Researcher: What is the target, and where does the binder sit?

Modeller: It is an acyl dehydratase from Halobacteria, possibly just one domain. An antibody Fv sits on a largely acidic patch of strands and adjoining loops. Structures and outcomes here are computed, with each mutation's effect inferred from a predicted interface rather than measured.

Researcher: Here is the target: MPPQEGDTHVVERSFSPETVRQFADLSGDDQPRHTEPDPDGRLLVHGLLTATLPTEVGGELGVLGRTFEFEFHRPVYTGQTVRCACVVEAVEETDDRYDLTVGVTCTRDGDVVMTGSVTGIVEG

And the starting Fv, numbered sequentially along each chain: VH: QVQLVQSGAEVKKPGASVKVSCRASGYTFYDHEMHWVRQAPGQGLEWMGWSYPKDGDTNYTQKFQGRVTLTTDTSINTAYMELSRLRPDDTAVYYCARRHSSPDMVLALDPWGQGTLVTVSS VL: QSVLTQPPSASGSPGQSVTISCTGTSNGDVYRYLLSWYQHHPGKAPKLMIYEVSKRPSGVPDRFSGSKSGNTASLTVSGLQAEDEADYYCNSLGRGLKYVFGGGTKLTVL

Backbone model:
Amino acid sequence: MPPQEGDTHVVERSFSPETVRQFADLSGDDQPRHTEPDPDGRLLVHGLLTATLPTEVGGELGVLGRTFEFEFHRPVYTGQTVRCACVVEAVEETDDRYDLTVGVTCTRDGDVVMTGSVTGIVEG
Amino acid sequence: QVQLVQSGAEVKKPGASVKVSCRASGYTFYDHEMHWVRQAPGQGLEWMGWSYPKDGDTNYTQKFQGRVTLTTDTSINTAYMELSRLRPDDTAVYYCARRHSSPDMVLALDPWGQGTLVTVSS
Amino acid sequence: QSVLTQPPSASGSPGQSVTISCTGTSNGDVYRYLLSWYQHHPGKAPKLMIYEVSKRPSGVPDRFSGSKSGNTASLTVSGLQAEDEADYYCNSLGRGLKYVFGGGTKLTVL
């Protein structure tokens, strides 16, 4: 099916301390906030780890991402569930592809933790 | 029933401050941002900012930064908007409005308070 | 100036349809899929009519509908009635979680 304006995809995920530590190692951002538990036993989830949720949607849709722009508004901690809603805001058809703009909103318990915009292409 | 009830009209002189209250009922006050929006005579709706009872966080539009203070008191489920160094062009109706936190309405403002007229005149 | 642009006025006769536009500026200034419409009768609280471009809250008549194409959202009022005479504002989320209202459209029922 060709992509259509208004198409909506939702991913929900929580991140374990193990996952956050693995991402710290992978990304090179191993600050104590990501590797040492706070007084409640939690690790701070990297903003870019949260941003993997929209990239998962892109992978499922076969989108080749071109630009990614995110704002991180509130912290996400291990064990909290993030709901990421991705909405196709614009579709431009060319001879052999679709150029997409996708709006991204991620929430945690009703709080907006990340907003973003992704542009990319899907081939025909 | 969700309700937002605001304090009564105020008349102030330039240079003074005003503090408008917004008492909430019928929902979990702690879990929702409270937004403030004003309308000056003959003008459109102008978003001023929000406060969040859960963590005390605030967000103000640049225009009001330094003059507006948004606070909440969770013991009485009440939000406050204080605007300092009032000018005549701050004359407006000031509304509080709750941000809906439902996943399918996450950014909608519903309900709104009845409005509070603040008049600033010499 | 608002980053959401509305015509200052619109009009129609009873029973007709009227469409009010709300156009965003360049990319990234507002999230267009999070656009809401509010009805404001003078002296009353604003009322949510449409959220997320096209969804109606419970209690809003289905003669109010929303749509979007590209950077332009539209509110359509069909079967126009006298009580529809009001100001209409679009609203969305801007950068830094700051809300943005359009300038408003005064709808007159002739």
């Amino acid at each position: 099916m060709p992509p259509q304006e208004g198409d909506t995809h939702v991913v929900e995920r929580s991140f374990s301390p193990e996952t956050v530590r693995q991402f710290a190692d992978l990304s090179g951002d191993d600050q104590p906030r990501h590797t040492e538990p706070d007084p409640d036993g939690r690790l701070l989830v990297h903003g870019l780890l949260t941003a993997t949720l929209p990239t998962e949607v892109g992978g499922e849709l076969g989108v080749l991402g071109r630009t990614f722009e995110f704002e991180f508004h509130r912290p996400v901690y291990t064990g909290q569930t993030v709901r990421c809603a991705c909405v196709v805001e614009a579709v431009e058809e060319t001879d052999d592809r679709y150029d997409l703009t996708v709006g991204v909103t991620c929430t945690r318990d009703g709080d907006v933790v990340m907003t973003g915009s992704v542009t990319g292409i899907v081939e025909g | 029933q969700v309700q937002l009830v605001q304090s009564g009209a105020e008349v102030k002189k330039p240079g003074a401050s005003v503090k408008v209250s917004c008492r909430a009922s019928g929902y979990t006050f702690y879990d929702h941002e409270m937004h403030w929006v004003r309308q000056a005579p003959g003008q459109g709706l102008e978003w001023m900012g929000w406060s969040y009872p859960k963590d005390g966080d605030t967000n103000y539009t640049q225009k009001f930064q330094g003059r507006v203070t948004l606070t909440t008191d969770t013991s009485i489920n009440t939000a406050y908007m204080e605007l300092s160094r009032l000018r005549p062009d701050d004359t407006a109706v000031y509304y509080c409005a709750r941000r809906h936190s439902s996943p399918d309405m996450v950014l909608a403002l519903d309900p709104w308070g009845q409005g509070t007229l603040v008049t600033v005149s010499s | 100036q608002s980053v959401l642009t509305q015509p200052p006025s619109a009009s129609g006769s009873p029973g007709q349809s009227v469409t009010i536009s709300c156009t965003g500026t360049s990319n990234g200034d507002v999230y267009r899929y999070l656009l809401s419409w509010y009805q404001h009768h003078p002296g009353k609280a604003p009322k949510l009519m449409i959220y997320e471009v096209s969804k109606r809250p419970s209690g809003v008549p289905d003669r109010f509908s929303g749509s979007k194409s590209g950077n332009t959202a539209s509110l359509t009022v069909s079967g126009l009635q006298a009580e529809d005479e009001a100001d209409y504002y679009c609203n969305s989320l801007g950068r830094g979680l700051k809300y943005v209202f359009g300038g408003g459209t005064k709808l007159t029922v002739l």

What touches what?

Modeller: Heavy E33, Y52, K54 and R99 gather around target R74 and D111. Light CDR-L1 lies across the strands near target E89 and T115, while CDR-L3 meets target E69, E71, H73 and V112.

Researcher: I only have budget for mutants that improve binding. Does light Y31I qualify?

Modeller: It qualifies; predicted binding goes up, making this the template, our best design so far. Tyrosine rests on target T115 and G116 and hydrogen-bonds to both. Isoleucine keeps only the T115 packing, while light Y33 gains a backbone hydrogen bond to target E89. A compact hydrophobe may let the loop settle better.

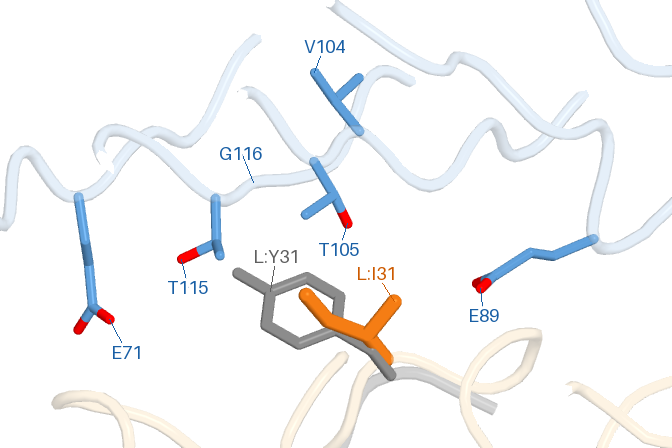
Light Y31I near target T115 and G116, with the old side chain gray, the new one orange and target residues blue. The close-ups each come from a single predicted structure, whose polar contacts are dashed; only those that persist from model to model count as bonds in the text.

Researcher: Does light V30M with light L93H show enhanced affinity over the template?

Modeller: Yes, predicted affinity is enhanced, and both carry forward. Neither new residue contacts the target steadily, and L93 only grazed target T115, so the effect looks indirect. Light Y33 shifts from target G103 to G6, light L34 reaches target T105, and light K68 forms a salt bridge with target E89, though light I31 leaves T115. Neither mutation can be credited alone.

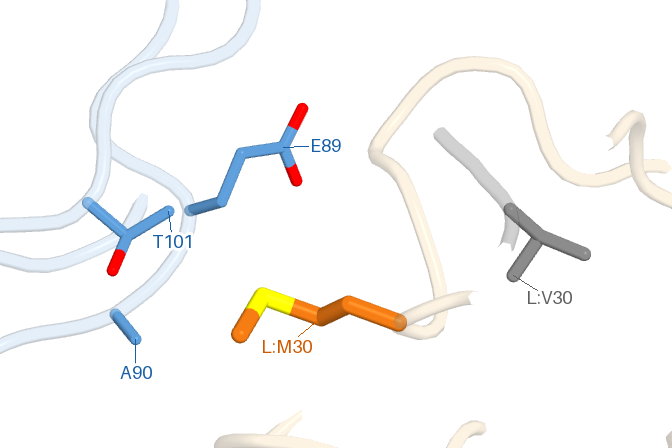
Light V30M near target E89, A90 and T101, with the old binder overlaid on the new pose.

Researcher: Explain what light G96K does to binding.

Modeller: It leaves predicted binding about unchanged, so the template stays. This CDR-L3 position hydrogen-bonds to target E71 through its backbone, which lysine does as well as glycine. The added charge finds no salt bridge.

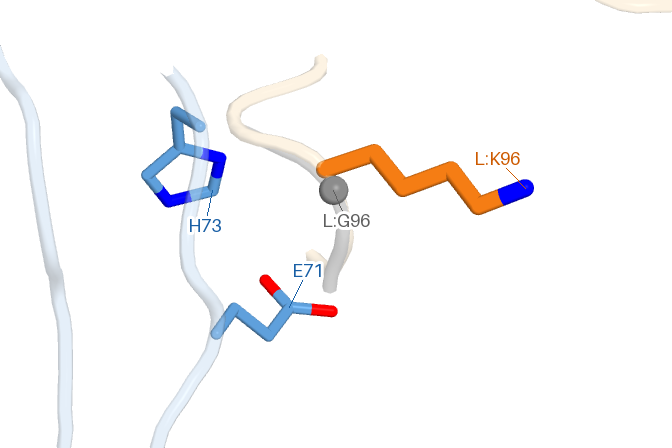
Light G96K near target E71 and H73.

Researcher: Does heavy A108G enhance binding?

Modeller: No, it sharply reduces predicted binding, and the complex can no longer be placed reliably. A108 has no stable target contact, so contacts don't explain this. Glycine may loosen CDR-H3 or remove internal support.

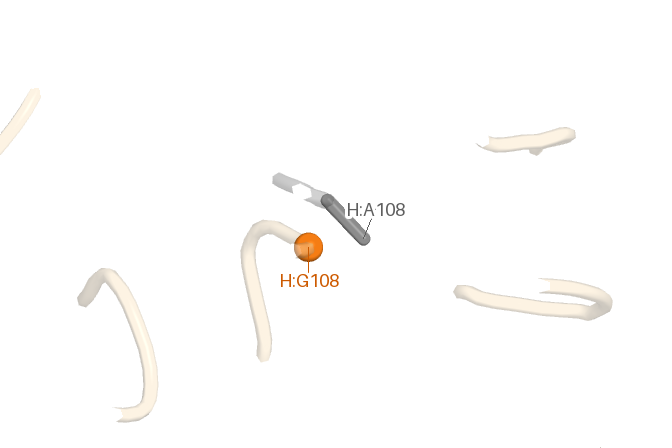
Heavy A108G, with no target residue close enough to draw.

Researcher: Does light G28D with light R32F bind less or more avidly than the template?

Modeller: About equally in the prediction, so neither is kept. Position 28 stays off the target. Light R32 packs against target E89, which phenylalanine merely brushes. Nearby, light I31 and Y33 regain contacts with target T115, G103 and T105, while others lapse, suggesting an even trade.

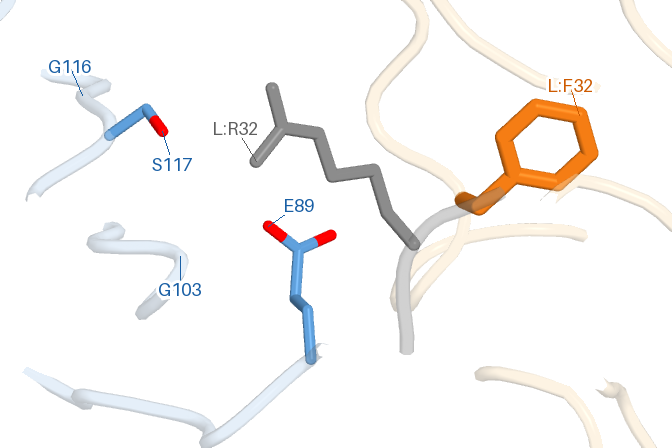
Light R32F near target E89, G103, G116 and S117.

Researcher: Does light R32E earn a place in my budget?

Modeller: It doesn't; predicted binding drops steeply. Where arginine lay against target E89, glutamate puts one negative charge beside another. E89 also loses its hydrogen bond with light Y33 and its salt bridge with light K68. Since phenylalanine was tolerated, repulsion is a likelier cause than the missing arginine.

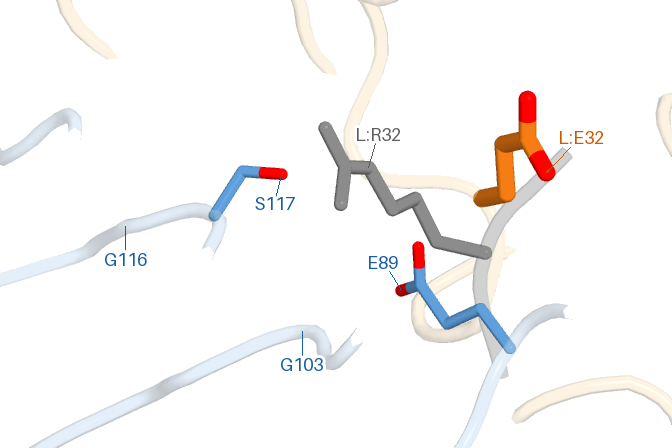
Light R32E near target E89, G103, G116 and S117.

Researcher: Is affinity enhanced by heavy R99I with heavy P103N?

Modeller: No, predicted affinity is diminished. In CDR-H3, R99 makes a salt bridge with target D111 and a hydrogen bond to the target G110 backbone; isoleucine can make neither. Asparagine hydrogen-bonds to target R83 and G110, where proline only skimmed R83, but that apparently doesn't compensate.

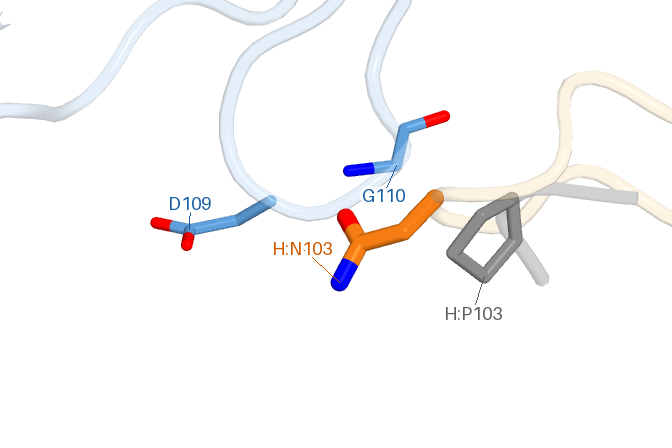
Heavy P103N near target D109 and G110.

Researcher: What does heavy R99I do when paired with light G94L?

Modeller: The pair severely impairs predicted binding. The arginine's links to target G110 and D111 vanish again, and light L97 slips off target T115. Light position 94 has no lasting contact as either residue. R99I is the shared suspect, though it never appears alone.

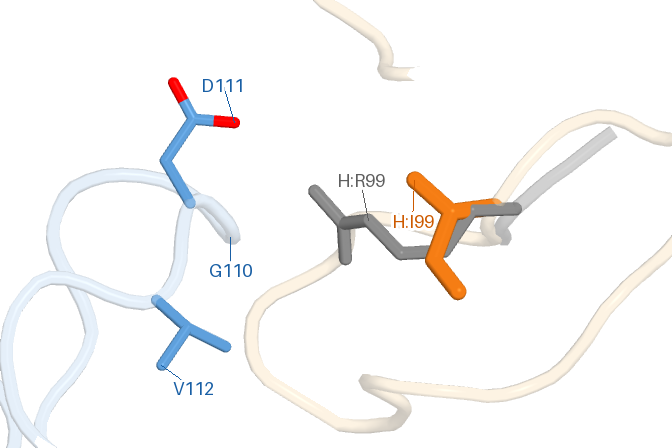
Heavy R99I near target G110, D111 and V112.

Researcher: Does light D29I with light R32F enhance binding?

Modeller: Yes, it enhances predicted binding and becomes the template. D29 had no settled contact, whereas isoleucine packs against target E69, F70, E71, T115 and G116. Light F32 hydrogen-bonds to target E89 through its backbone, and light I31 now rests on target G103, V104 and T115. Replacing an acid with a hydrophobe plausibly suits these acidic strands. R32F brought no gain alongside G28D, which points to D29I, although the two may cooperate.

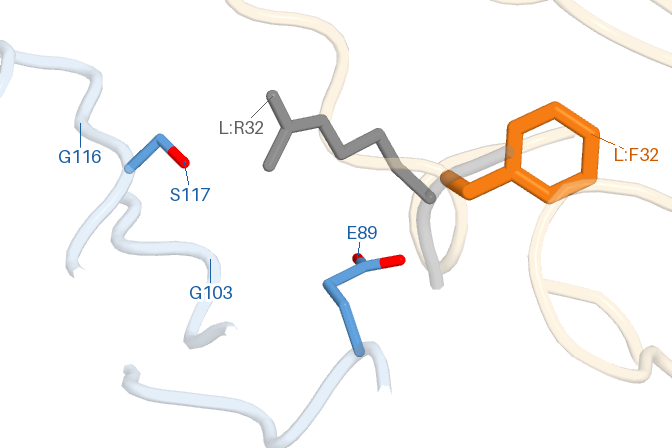
Light R32F near target E89, G103, G116 and S117.

Researcher: Does light Y33W with light R95H bind less or more avidly?

Modeller: Less avidly, by prediction. Tryptophan keeps tyrosine's packing on target E5, G6, V87 and E89, but trades a hydrogen bond to the G6 backbone for one to target V88. Histidine packs on and hydrogen-bonds to target E71, which arginine hardly reached. The contacts don't explain the decline or show which mutation causes it.

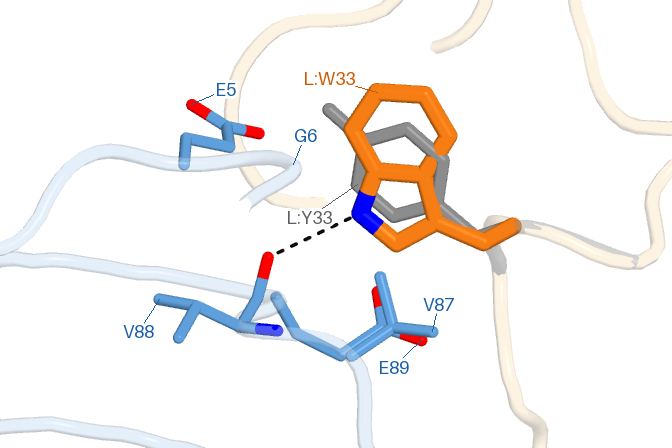
Light Y33W near target E5, G6, V87, V88 and E89.

Researcher: Would light L97N qualify for the budget?

Modeller: It wouldn't; predicted binding falls a long way. Leucine in CDR-L3 covers target H73 and V112, while asparagine keeps only H73. Light Y33 also loses its bond to target G6. A polar amide is probably a poor partner for the valine's nonpolar surface.

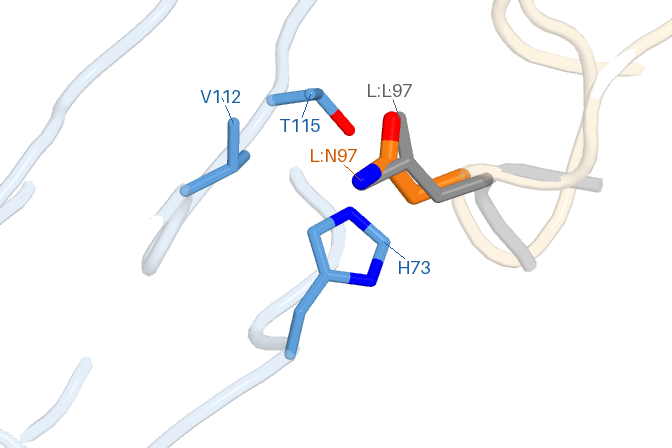
Light L97N near target H73, V112 and T115.

Researcher: Does heavy D104E with light H93L show enhanced affinity?

Modeller: No, predicted affinity is comparable, and the template stands. Neither acid at heavy 104 engages the target, and the restored leucine only grazes target T115. Light R95 gains a salt bridge with target E71, without net benefit. Histidine at light 93 seems dispensable here.

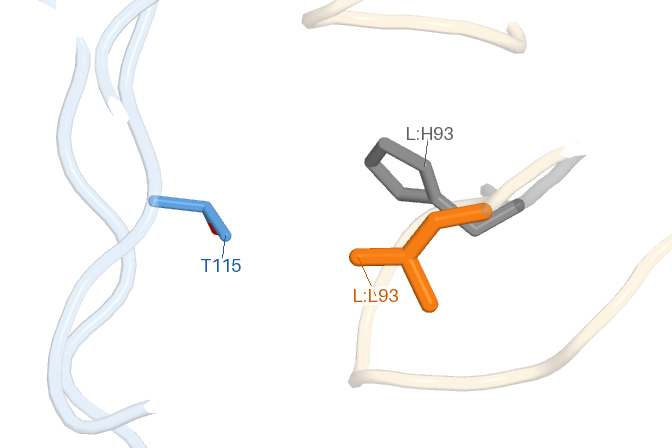
Light H93L near target T115.

Researcher: Explain the effect of heavy P103N with light G94L.

Modeller: Predicted binding is essentially unchanged, so neither is adopted. Asparagine keeps proline's packing on target R83 and adds a hydrogen bond to target T107, while leucine loses glycine's faint touch on target E71. Their tolerance here further implicates R99I in the earlier losses, although the template has since changed.

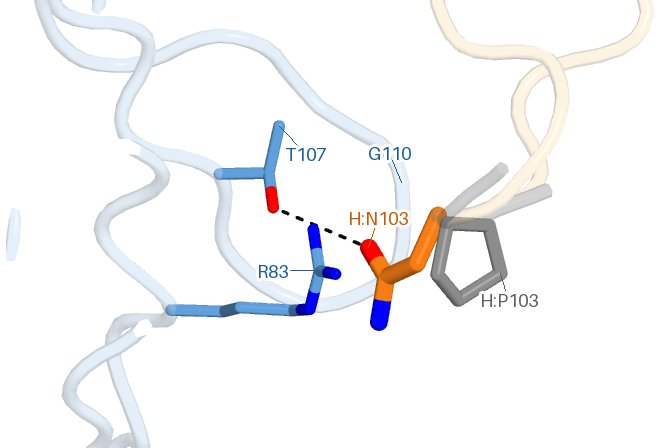
Heavy P103N near target R83, T107 and G110.

Researcher: Does light I31S enhance binding?

Modeller: No, it greatly reduces predicted binding. Serine hydrogen-bonds to target E89 but gives up isoleucine's packing on target G103, V104 and T115, and light Y33 loses its bond to target G6. Taken with the original tyrosine, this suggests the position needs nonpolar bulk of moderate size.

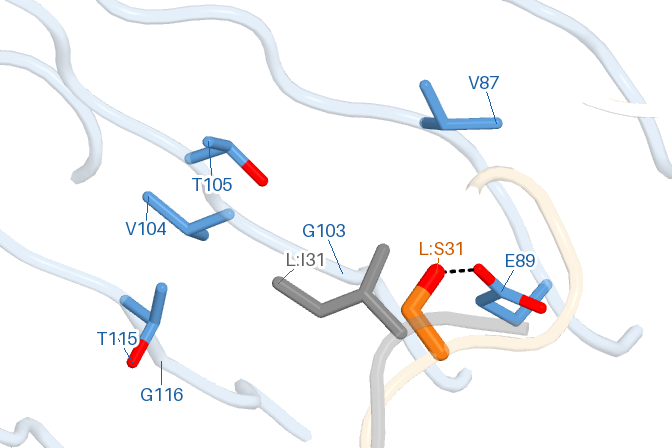
Light I31S near target E89, G103, V104 and T115.

Researcher: Does heavy S101R with light G96L bind less or more avidly?

Modeller: Far less avidly, as modelled. Arginine retains serine's contact with target G110 and adds a salt bridge and hydrogen bond to target D109. Leucine preserves the backbone bond to target E71. Light Y33, however, moves from target G6 toward G103 and T105. The added bulk may shift the Fv, but the local contacts don't account for the loss, and neither mutation is isolated.

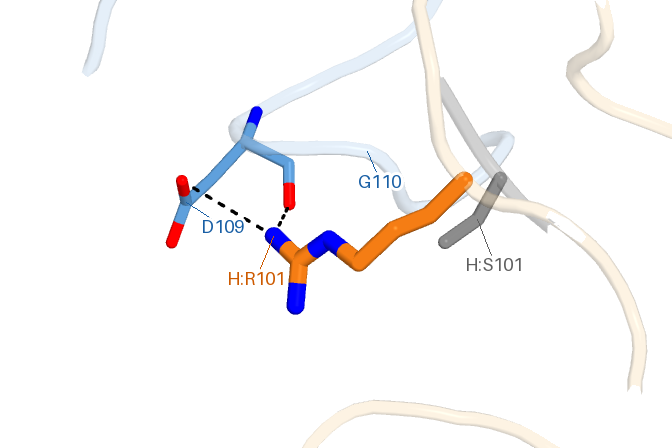
Heavy S101R near target D109 and G110.

Researcher: Which design is best overall?

Modeller: The template carrying light D29I, V30M, Y31I, R32F and L93H, with the heavy chain unchanged. Its interface is confidently modelled, and its predicted binding is far better than the start's.

Its sequence is: VH: QVQLVQSGAEVKKPGASVKVSCRASGYTFYDHEMHWVRQAPGQGLEWMGWSYPKDGDTNYTQKFQGRVTLTTDTSINTAYMELSRLRPDDTAVYYCARRHSSPDMVLALDPWGQGTLVTVSS VL: QSVLTQPPSASGSPGQSVTISCTGTSNGIMIFYLLSWYQHHPGKAPKLMIYEVSKRPSGVPDRFSGSKSGNTASLTVSGLQAEDEADYYCNSHGRGLKYVFGGGTKLTVL

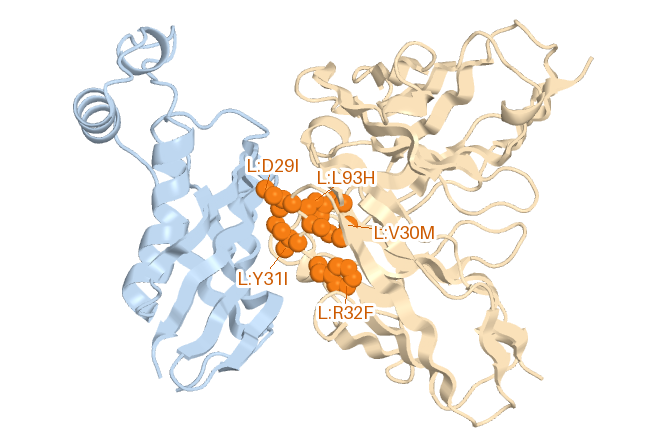
The final complex, with the target pale blue, the binder pale orange and side chains differing from the start as orange spheres.

Researcher: So what does this target want from a binder?

Modeller: The predictions favor medium-sized hydrophobes on its strands: light I29 against target F70 and its neighbors, light I31 against V104 and T115, and light L97 against H73 and V112. Polar contacts surround them, with light Y33 at target G6 and E89, light K68 at E5 and E89, and the light 96 backbone at E71. They also favor keeping heavy R99 by target G110, and heavy A108 despite its lack of contact. Heavy E33 and Y52 hold target R74 and D111, though neither is varied.

They disfavor an acid at light 32, small polar residues at light 31 or 97, and glycine at heavy 108. An extra hydrogen bond or salt bridge is not enough by itself to improve predicted binding.